Side-chain swaps in a minibinder against a rubrerythrin domain

An arginine projects from the helical face of the target, its charged tip beside a strip of methionine, valine and phenylalanine side chains edged with polar residues. The target is a rubrerythrin diiron-binding domain-containing protein from Spirochaetota, and the design is a 69-residue minibinder with two helices. Structures and binding outcomes alike are computed, and nothing here has been measured.

Target sequence: MDIFEIAIQMEKEGAVFYYDLADKAPTKGFKTIFKMLAEDEEKHQEVFTKLKNKSESVMVPTKVADKAMSIIRGFKKEDFEKEKAQMQVYERALNVEKMSIEFYEAQMGNLETEEMRKNVEEILNEEKRHYSMLEELIKMLSRPESWVENAEFGVREDY

Starting binder: NEDEKEEEALIKEFLKAFAMLMELAREDAKAISEGGDPDEKEELREKIDDALDRMEAIVKKMREALKRQ

Modelled complex:
């Protein structure tokens, strides 16, 4: 079994996983984020398929991480509270991204051509951007509620 | 040769552990969404931790094999 067959299977599994998370996410924002991640995994699968078949391939990065952060910045307190109950699920997504990154890093030296290395490096960089975005999302879900409530009570009327 | 056979075995073992992680993570998400039994959730967490530990060990072996080249 060559490395590209394994990578194709891993990206396929990742896409299925993220579509399932999108189906189960409690907010429209997180449904959108996970659907975009699943679509990126499908794009990676297509690139690996072309590399396996020795067809010309150019991995072009997406702006999914930037779009996800924009969605998150629009969240209200209620959105964060709904998603906080799901934090363990999102930690699983972080683990999946970490394992994909570590596998691709460990296999980079076994790639025979410069074209293969450039495409896989770009996919690896995109997985790192996914990881960083998920890490920030988990951090934001962990923030204390007190700073949000205090922002609404900035006025002292008795003085 | 023996080095190629060992590397292929490591890659196959990693894929098997990755597939297990993905299935367990989906079961975990379902259990959380549906309000599953606490004992089942803890069992899932333990299995997930085991799969992660195994994959990290495999990657470490892959990196060590690459350094010997």
């Amino acid at each position: 079994m060559d490395i590209f067959e394994i990578a194709i299977q891993m990206e396929k599994e990742g896409a299925v996983f993220y579509y399932d998370l999108a189906d189960k996410a409690p907010t429209k924002g997180f449904k959108t984020i996970f659907k975009m991640l699943a679509e990126d995994e499908e794009k990676h699968q297509e690139v690996f398929t072309k590399l396996k078949n020795k067809s010309e391939s150019v991995m072009v990065p997406t702006k999914v991480a930037d779009k996800a952060m924009s969605i998150i910045r629009g969240f209200k307190k209620e959105d964060f509270e709904k998603e906080k109950a799901q934090m363990q699920v999102y930690e699983r997504a972080l683990n999946v991204e970490k394992m994909s990154i570590e596998f691709y890093e460990a296999q980079m030296g076994n790639l025979e051509t410069e074209e293969m290395r450039k495409n896989v490096e770009e996919i690896l960089n995109e997985e790192k951007r996914h990881y960083s975005m998920l890490e920030e999302l988990i951090k934001m879900l962990s923030r204390p509620e007190s700073w949000v409530e205090n922002a609404e009570f900035g006025v002292r009327e008795d003085y | 040769n023996e080095d190629e056979k060992e590397e292929e075995a490591l890659i196959k073992e990693f894929l098997k552990a990755f597939a297990m992680l993905m299935e367990l993570a989906r079961e975990d998400a379902k259990a959380i969404s549906e309000g599953g039994d606490p004992d089942e959730k803890e069992e899932l967490r333990e299995k997930i931790d085991d799969a992660l530990d195994r994959m990290e060990a495999i990657v470490k072996k892959m990196r060590e094999a690459l350094k010997r080249q």

The arginine is target R92. At the start, binder helix 1 runs from target M1 and I6 across M10 and F17 to Q88 and V89, while helix 2 follows target R92, M99 and F103. Each round makes its swaps in the baseline, the best design so far. All swaps refer to binder positions.

Round 1. Variant I11M/R45N has higher predicted affinity than the starting design. In helix 2, binder R45 sits close to the like-charged target R92, whereas the neutral N45 hydrogen-bonds to both R92 and Q88. In helix 1, M11 keeps the isoleucine's contacts with target I6 and Q107 and trades F103 for I3. Relief of charge repulsion is a plausible contribution, but the swaps arrive together and neither can take the credit. Both enter the baseline.

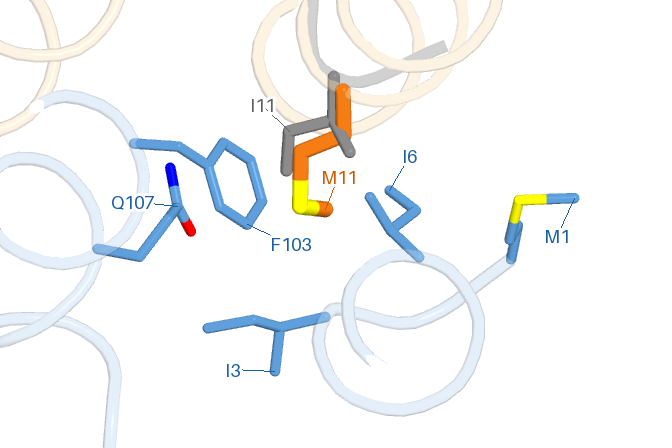
I11M beside target I3, I6, F103 and Q107, with the old side chain gray, the new one orange and target residues blue. Dashes in these pictures mark polar contacts in a single prediction; the discussion ignores those that don't recur across predictions.

Round 2. If we introduce I32V/I48M, we see tighter predicted binding. The smaller V32 in helix 1 stays against target Q86 and V89 but leaves Q88. M48 in helix 2 lies against target R92, as the isoleucine does, and binder D49 gains a salt bridge to that arginine. A flexible methionine may suit the arginine's long stem, although some packing is lost elsewhere and the contacts do not clearly explain the gain. The pair is carried forward.

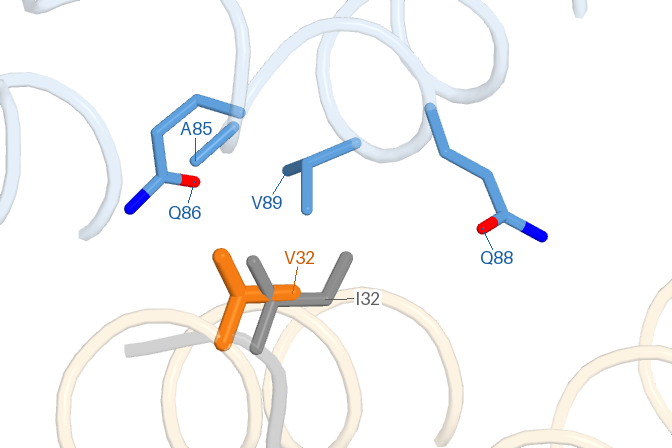
I32V with target Q86, Q88 and V89.

Round 3. Introducing R63K/L66R brings no real shift in predicted binding. Late in helix 2, K63 loses the arginine's salt bridge to target E105 but still touches A106. R66 replaces the leucine's contact with target G109 by a hydrogen bond to the A106 backbone. The changes may offset each other, or both may matter little. The baseline stands.

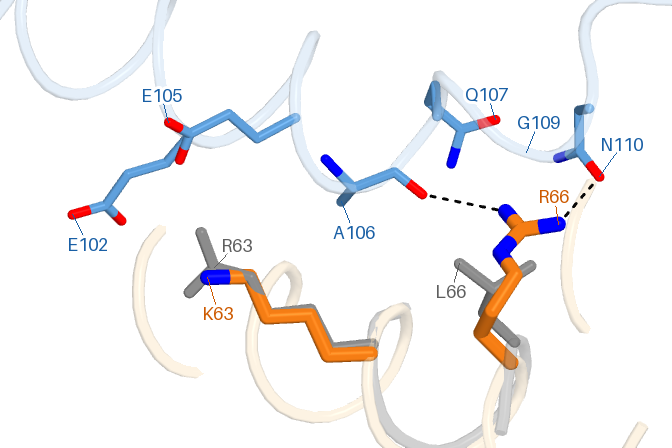
R63K/L66R near target E105, A106 and G109.

Round 4. Benchmarked against the baseline, E8K ranks about equally for predicted binding. Binder E8, early in helix 1, hydrogen-bonds to the backbone of target M1, which the lysine only grazes. A bond to an exposed chain end probably contributes little. E8 stays.

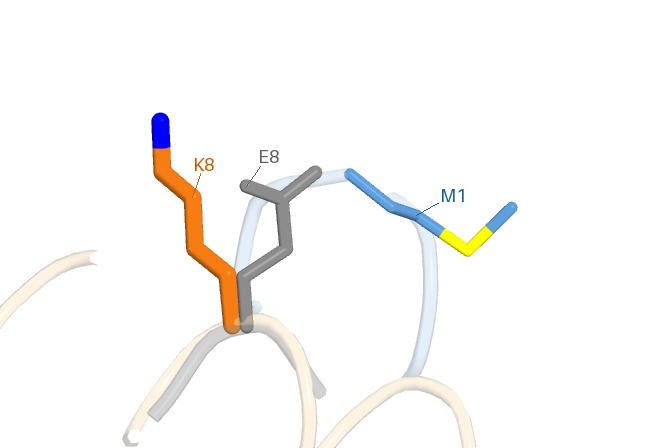
E8K beside target M1.

Round 5. Against the baseline, M22Q/A29M loses heavily on predicted affinity. Binder M22, midway along helix 1, rests on target E13, F17 and V96, but the polar Q22 retains only E13. The small A29 touches target V89, while M29 also extends to F17, D20 and L21. Binder R26 loses its packing against target V16 and F17. Lost nonpolar cover at 22 or crowding at 29 could be responsible, and the extra contacts do not rescue the pair. Both swaps are dropped.

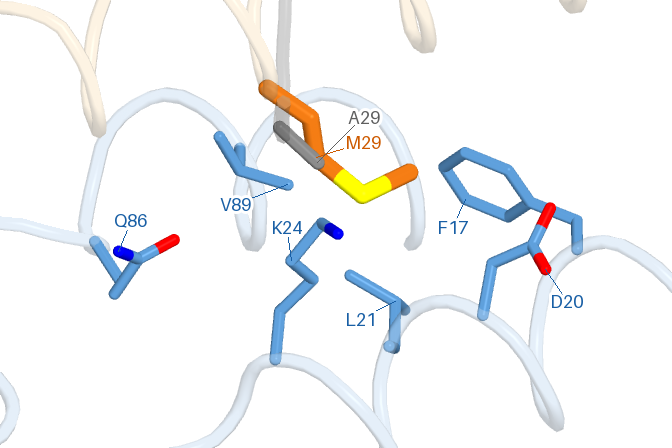
A29M among target F17, D20, L21 and V89.

Round 6. Variant E7L/Q69E is predicted to preserve affinity. Binder E7 in helix 1 and Q69 at the chain's end only brush target N110, and neither replacement makes a lasting contact. Binder L66 shifts from target G109 to N110. Both swapped positions appear peripheral, and the baseline is unchanged.

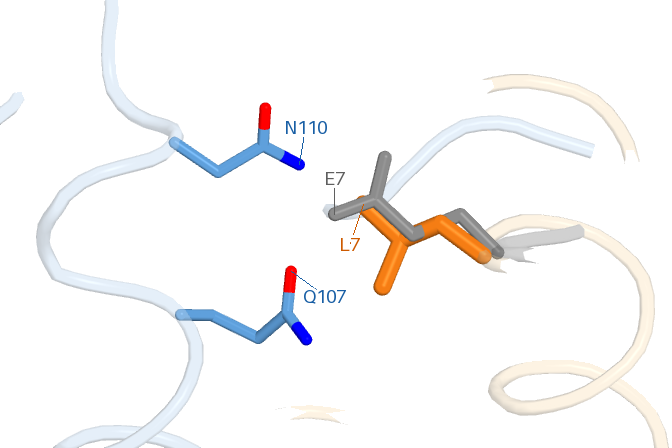
E7L near target Q107 and N110.

Round 7. For M22V/M62Q, predicted affinity is similar to that of the baseline. V22 keeps the methionine's contacts with target E13, F17 and V96, so a shorter nonpolar side chain seems sufficient here. In helix 2, Q62 gives up packing on target F103 and A106 for a hydrogen bond to Q107. The salt bridge to target R92 passes from binder D49 to D28. Neither swap is kept.

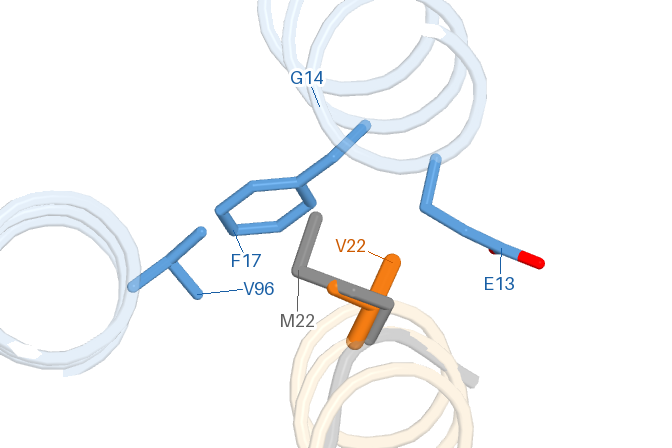
M22V with target E13, F17 and V96.

Round 8. With E7L/F14D, we see far looser predicted binding. L7 again has no stable partner. Binder F14 in helix 1 fills a nonpolar patch formed by target M10, M99 and F103, whereas D14 scarcely reaches F103. Because E7L is tolerated in round 6, F14D is the likely cause: it removes an aromatic ring and places a charge where shedding water is costly. The pair is discarded.

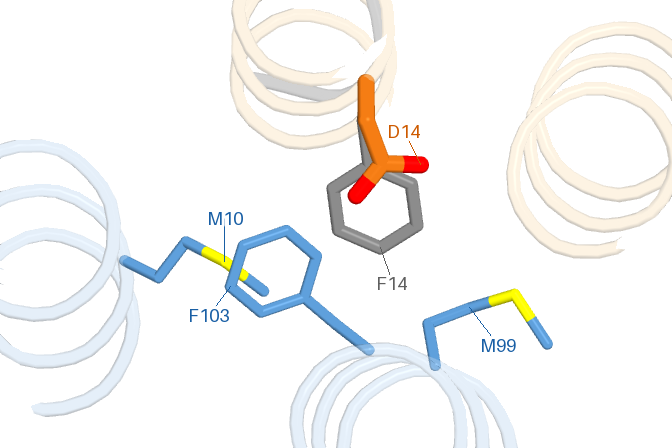
F14D facing target M10, M99 and F103.

Round 9. Introducing L15M leaves predicted binding about where it is. Like the leucine, this helix 1 methionine lies against target I6 and Q9, and it also reaches M1. Meanwhile binder E8 loses its hydrogen bond to target M1, and binder F14 loses contact with target M99. The longer reach offers no evident net benefit, so L15 remains.

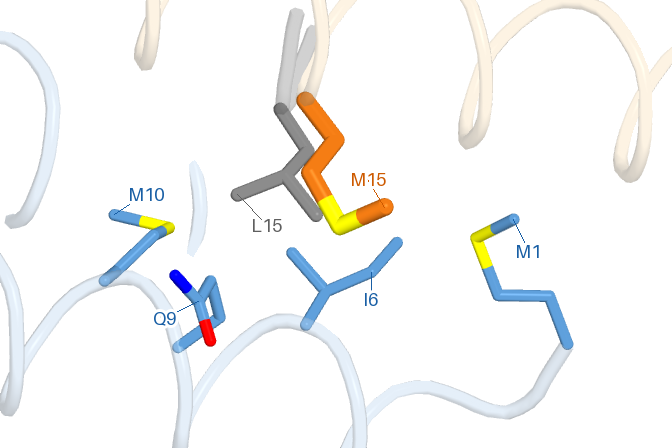
L15M beside target M1, I6 and Q9.

Round 10. Compared with the baseline, A57E ranks about level for predicted binding. Neither alanine nor glutamate at this helix 2 position makes a sustained contact with the target, which probably explains why the added charge goes unnoticed. The swap is not adopted.

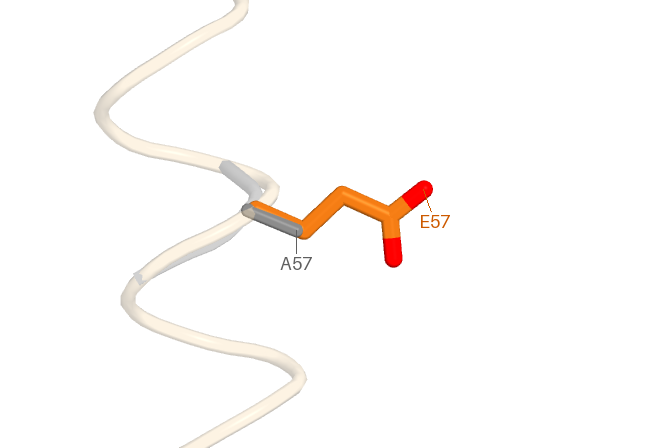
A57E, with no target residue close enough to be drawn.

Round 11. Against the baseline, M11A roughly ties on predicted affinity. The methionine's contacts with target I3 and I6 disappear, and the alanine touches F103 instead. Binder R63 also loses contact with target A106. Tolerance of so large a truncation suggests that position 11 needs little bulk, despite its nonpolar surroundings. M11 stays in the baseline.

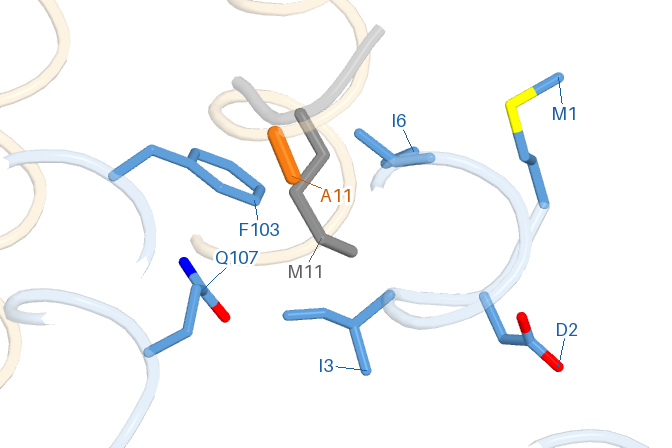
M11A near target I3, I6 and F103.

Round 12. Variant L15I/L52E is predicted to be affinity-neutral. I15 keeps the leucine's contacts with target I6 and Q9. In helix 2, L52 rests on target N95 and M99, while E52 leaves M99, hydrogen-bonds to N95 and forms a salt bridge with R92. The polar gains may simply balance the lost packing at this boundary between nonpolar and charged surface. The baseline holds.

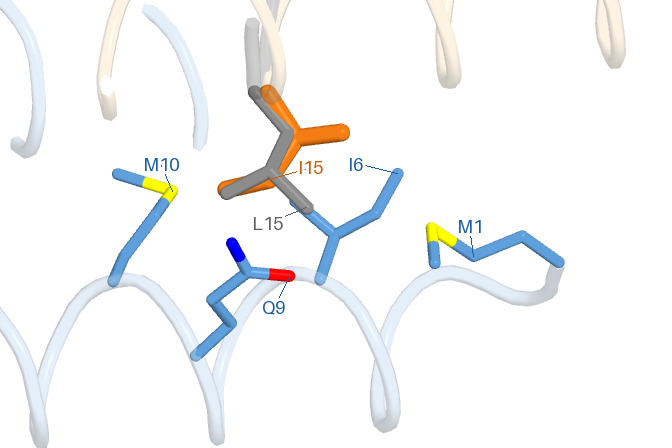
L15I beside target I6 and Q9.

Round 13. Variant D28L has higher predicted affinity than the baseline. Binder D28, late in helix 1, bonds to target Q88 and R92 in the starting design, but in the current baseline it makes only glancing contact with Q88 and V89. Leucine settles against both. Packing also appears between binder F18 and target M99, binder M22 and target G14, and binder V32 and target Q88. Replacing a poorly engaged charge with a nonpolar side chain probably seats the helix more snugly. This single swap joins the baseline.

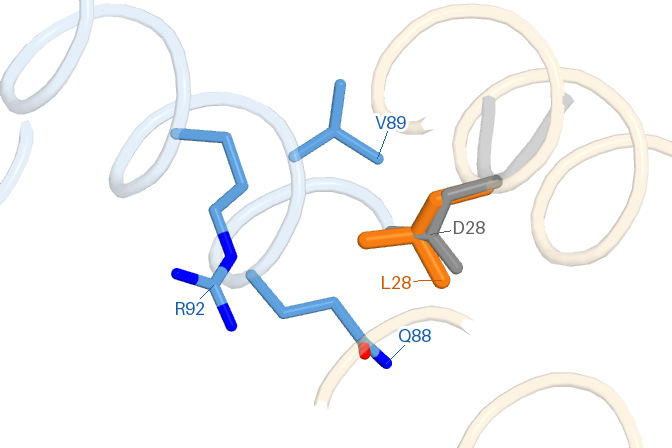
D28L with target Q88, V89 and R92.

Round 14. If we introduce K12E/S33V, predicted binding holds steady. These helix 1 positions have little contact beforehand. E12 now hydrogen-bonds to the backbone of target M1, and V33 leans on target K24, but binder V32 withdraws from target Q88 and V89. The gains at the rim may be offset by that loss. Neither swap is retained.

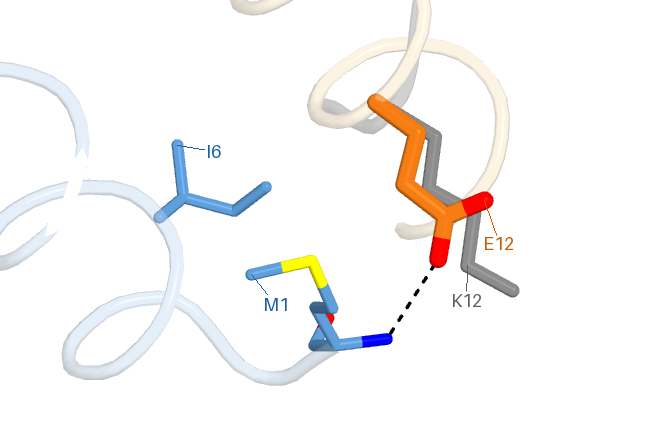
K12E near target M1 and I6.

Round 15. Introducing E7R/L28Y produces no clear shift in predicted binding. R7 reaches target N110, which the glutamate only skims. Y28 preserves the leucine's packing against target Q88 and V89 and adds a hydrogen bond to Q88. Binder R26 switches its salt bridge from target D20 to E13. The tie is consistent with nonpolar cover being the useful feature at position 28. The baseline keeps E7 and L28.

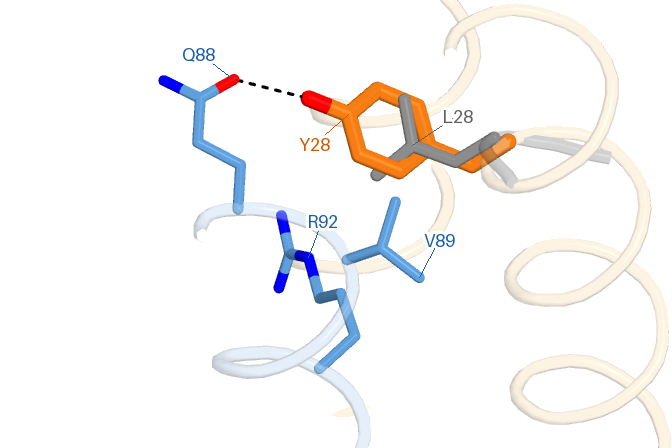
L28Y with target Q88, V89 and R92.

Round 16. Benchmarked against the baseline, M11I/A29N ranks about the same for predicted binding. The restored I11 touches target I6, F103 and Q107 but not I3. N29 keeps the alanine's contact with target V89, touches K24 and hydrogen-bonds to D20 and Q86. Binder F18, L21 and M22 each lose some packing, which may cancel the polar gains. Position 29 evidently has room for more than alanine, but the pair is not carried forward.

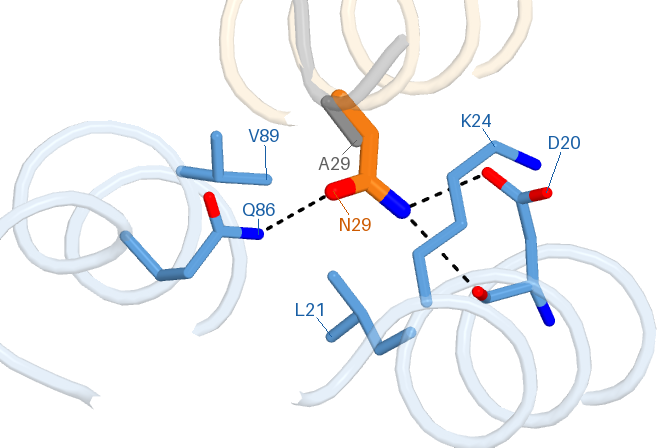
A29N among target D20, K24, Q86 and V89.

Round 17. Against the baseline, F14L/V59A loses on predicted affinity. L14 retains target F103 but lacks the phenylalanine's contacts with M10 and M99. In helix 2, A59 no longer reaches target E102, on which the valine rests. The decline agrees with round 8 in suggesting that position 14 must fill its patch, although V59A may share the responsibility. Both swaps are rejected.

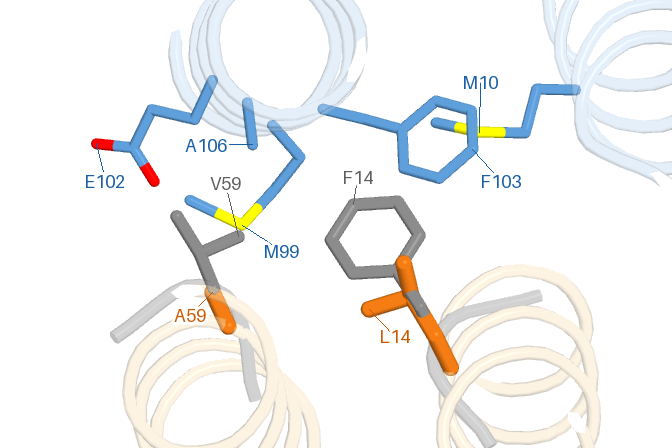
F14L/V59A with target M10, M99, E102 and F103.

The best design is the baseline from round 13, carrying I11M/D28L/I32V/R45N/I48M. Its predicted binding is far better than that of the start, and its interface is modelled with confidence.

Final binder: NEDEKEEEALMKEFLKAFAMLMELARELAKAVSEGGDPDEKEELNEKMDDALDRMEAIVKKMREALKRQ

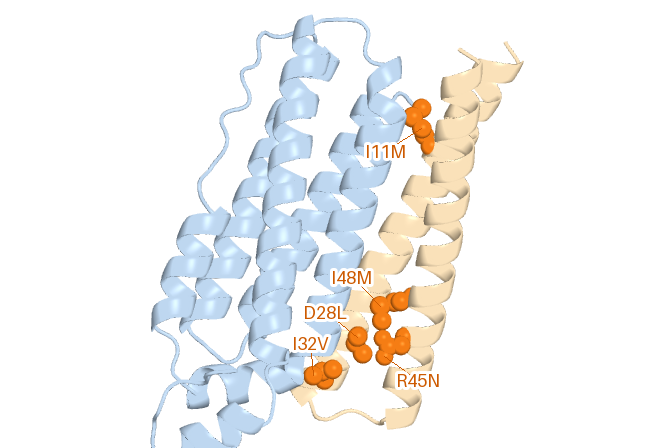
The final complex, with the target pale blue, the binder pale orange and side chains that differ from the start shown as orange spheres.

The predictions favor a nonpolar core along binder helix 1: phenylalanine at 14 over target M10, M99 and F103, methionine or valine at 22 against target F17 and V96, and leucine or tyrosine at 28 on target Q88 and V89. Binder F18 and M55 also cover the nonpolar strip, though neither is varied. Around target R92, the favored design offers a neutral hydrogen-bonding N45, a nonpolar M48 and an acidic D49, with V32 nearby on target V89; their individual contributions are unresolved.

Binder positions 11 and 15 accept several nonpolar side chains, and the swaps at 7, 8, 12, 33, 57, 63, 66 and 69 leave predicted binding much the same. The predictions argue against a charged or smaller residue at 14, against combining a polar 22 with a bulky 29, and, more tentatively, against a positive charge facing target R92. Extra hydrogen bonds at the rim bring no clear predicted gain, so cover of the nonpolar strip comes first.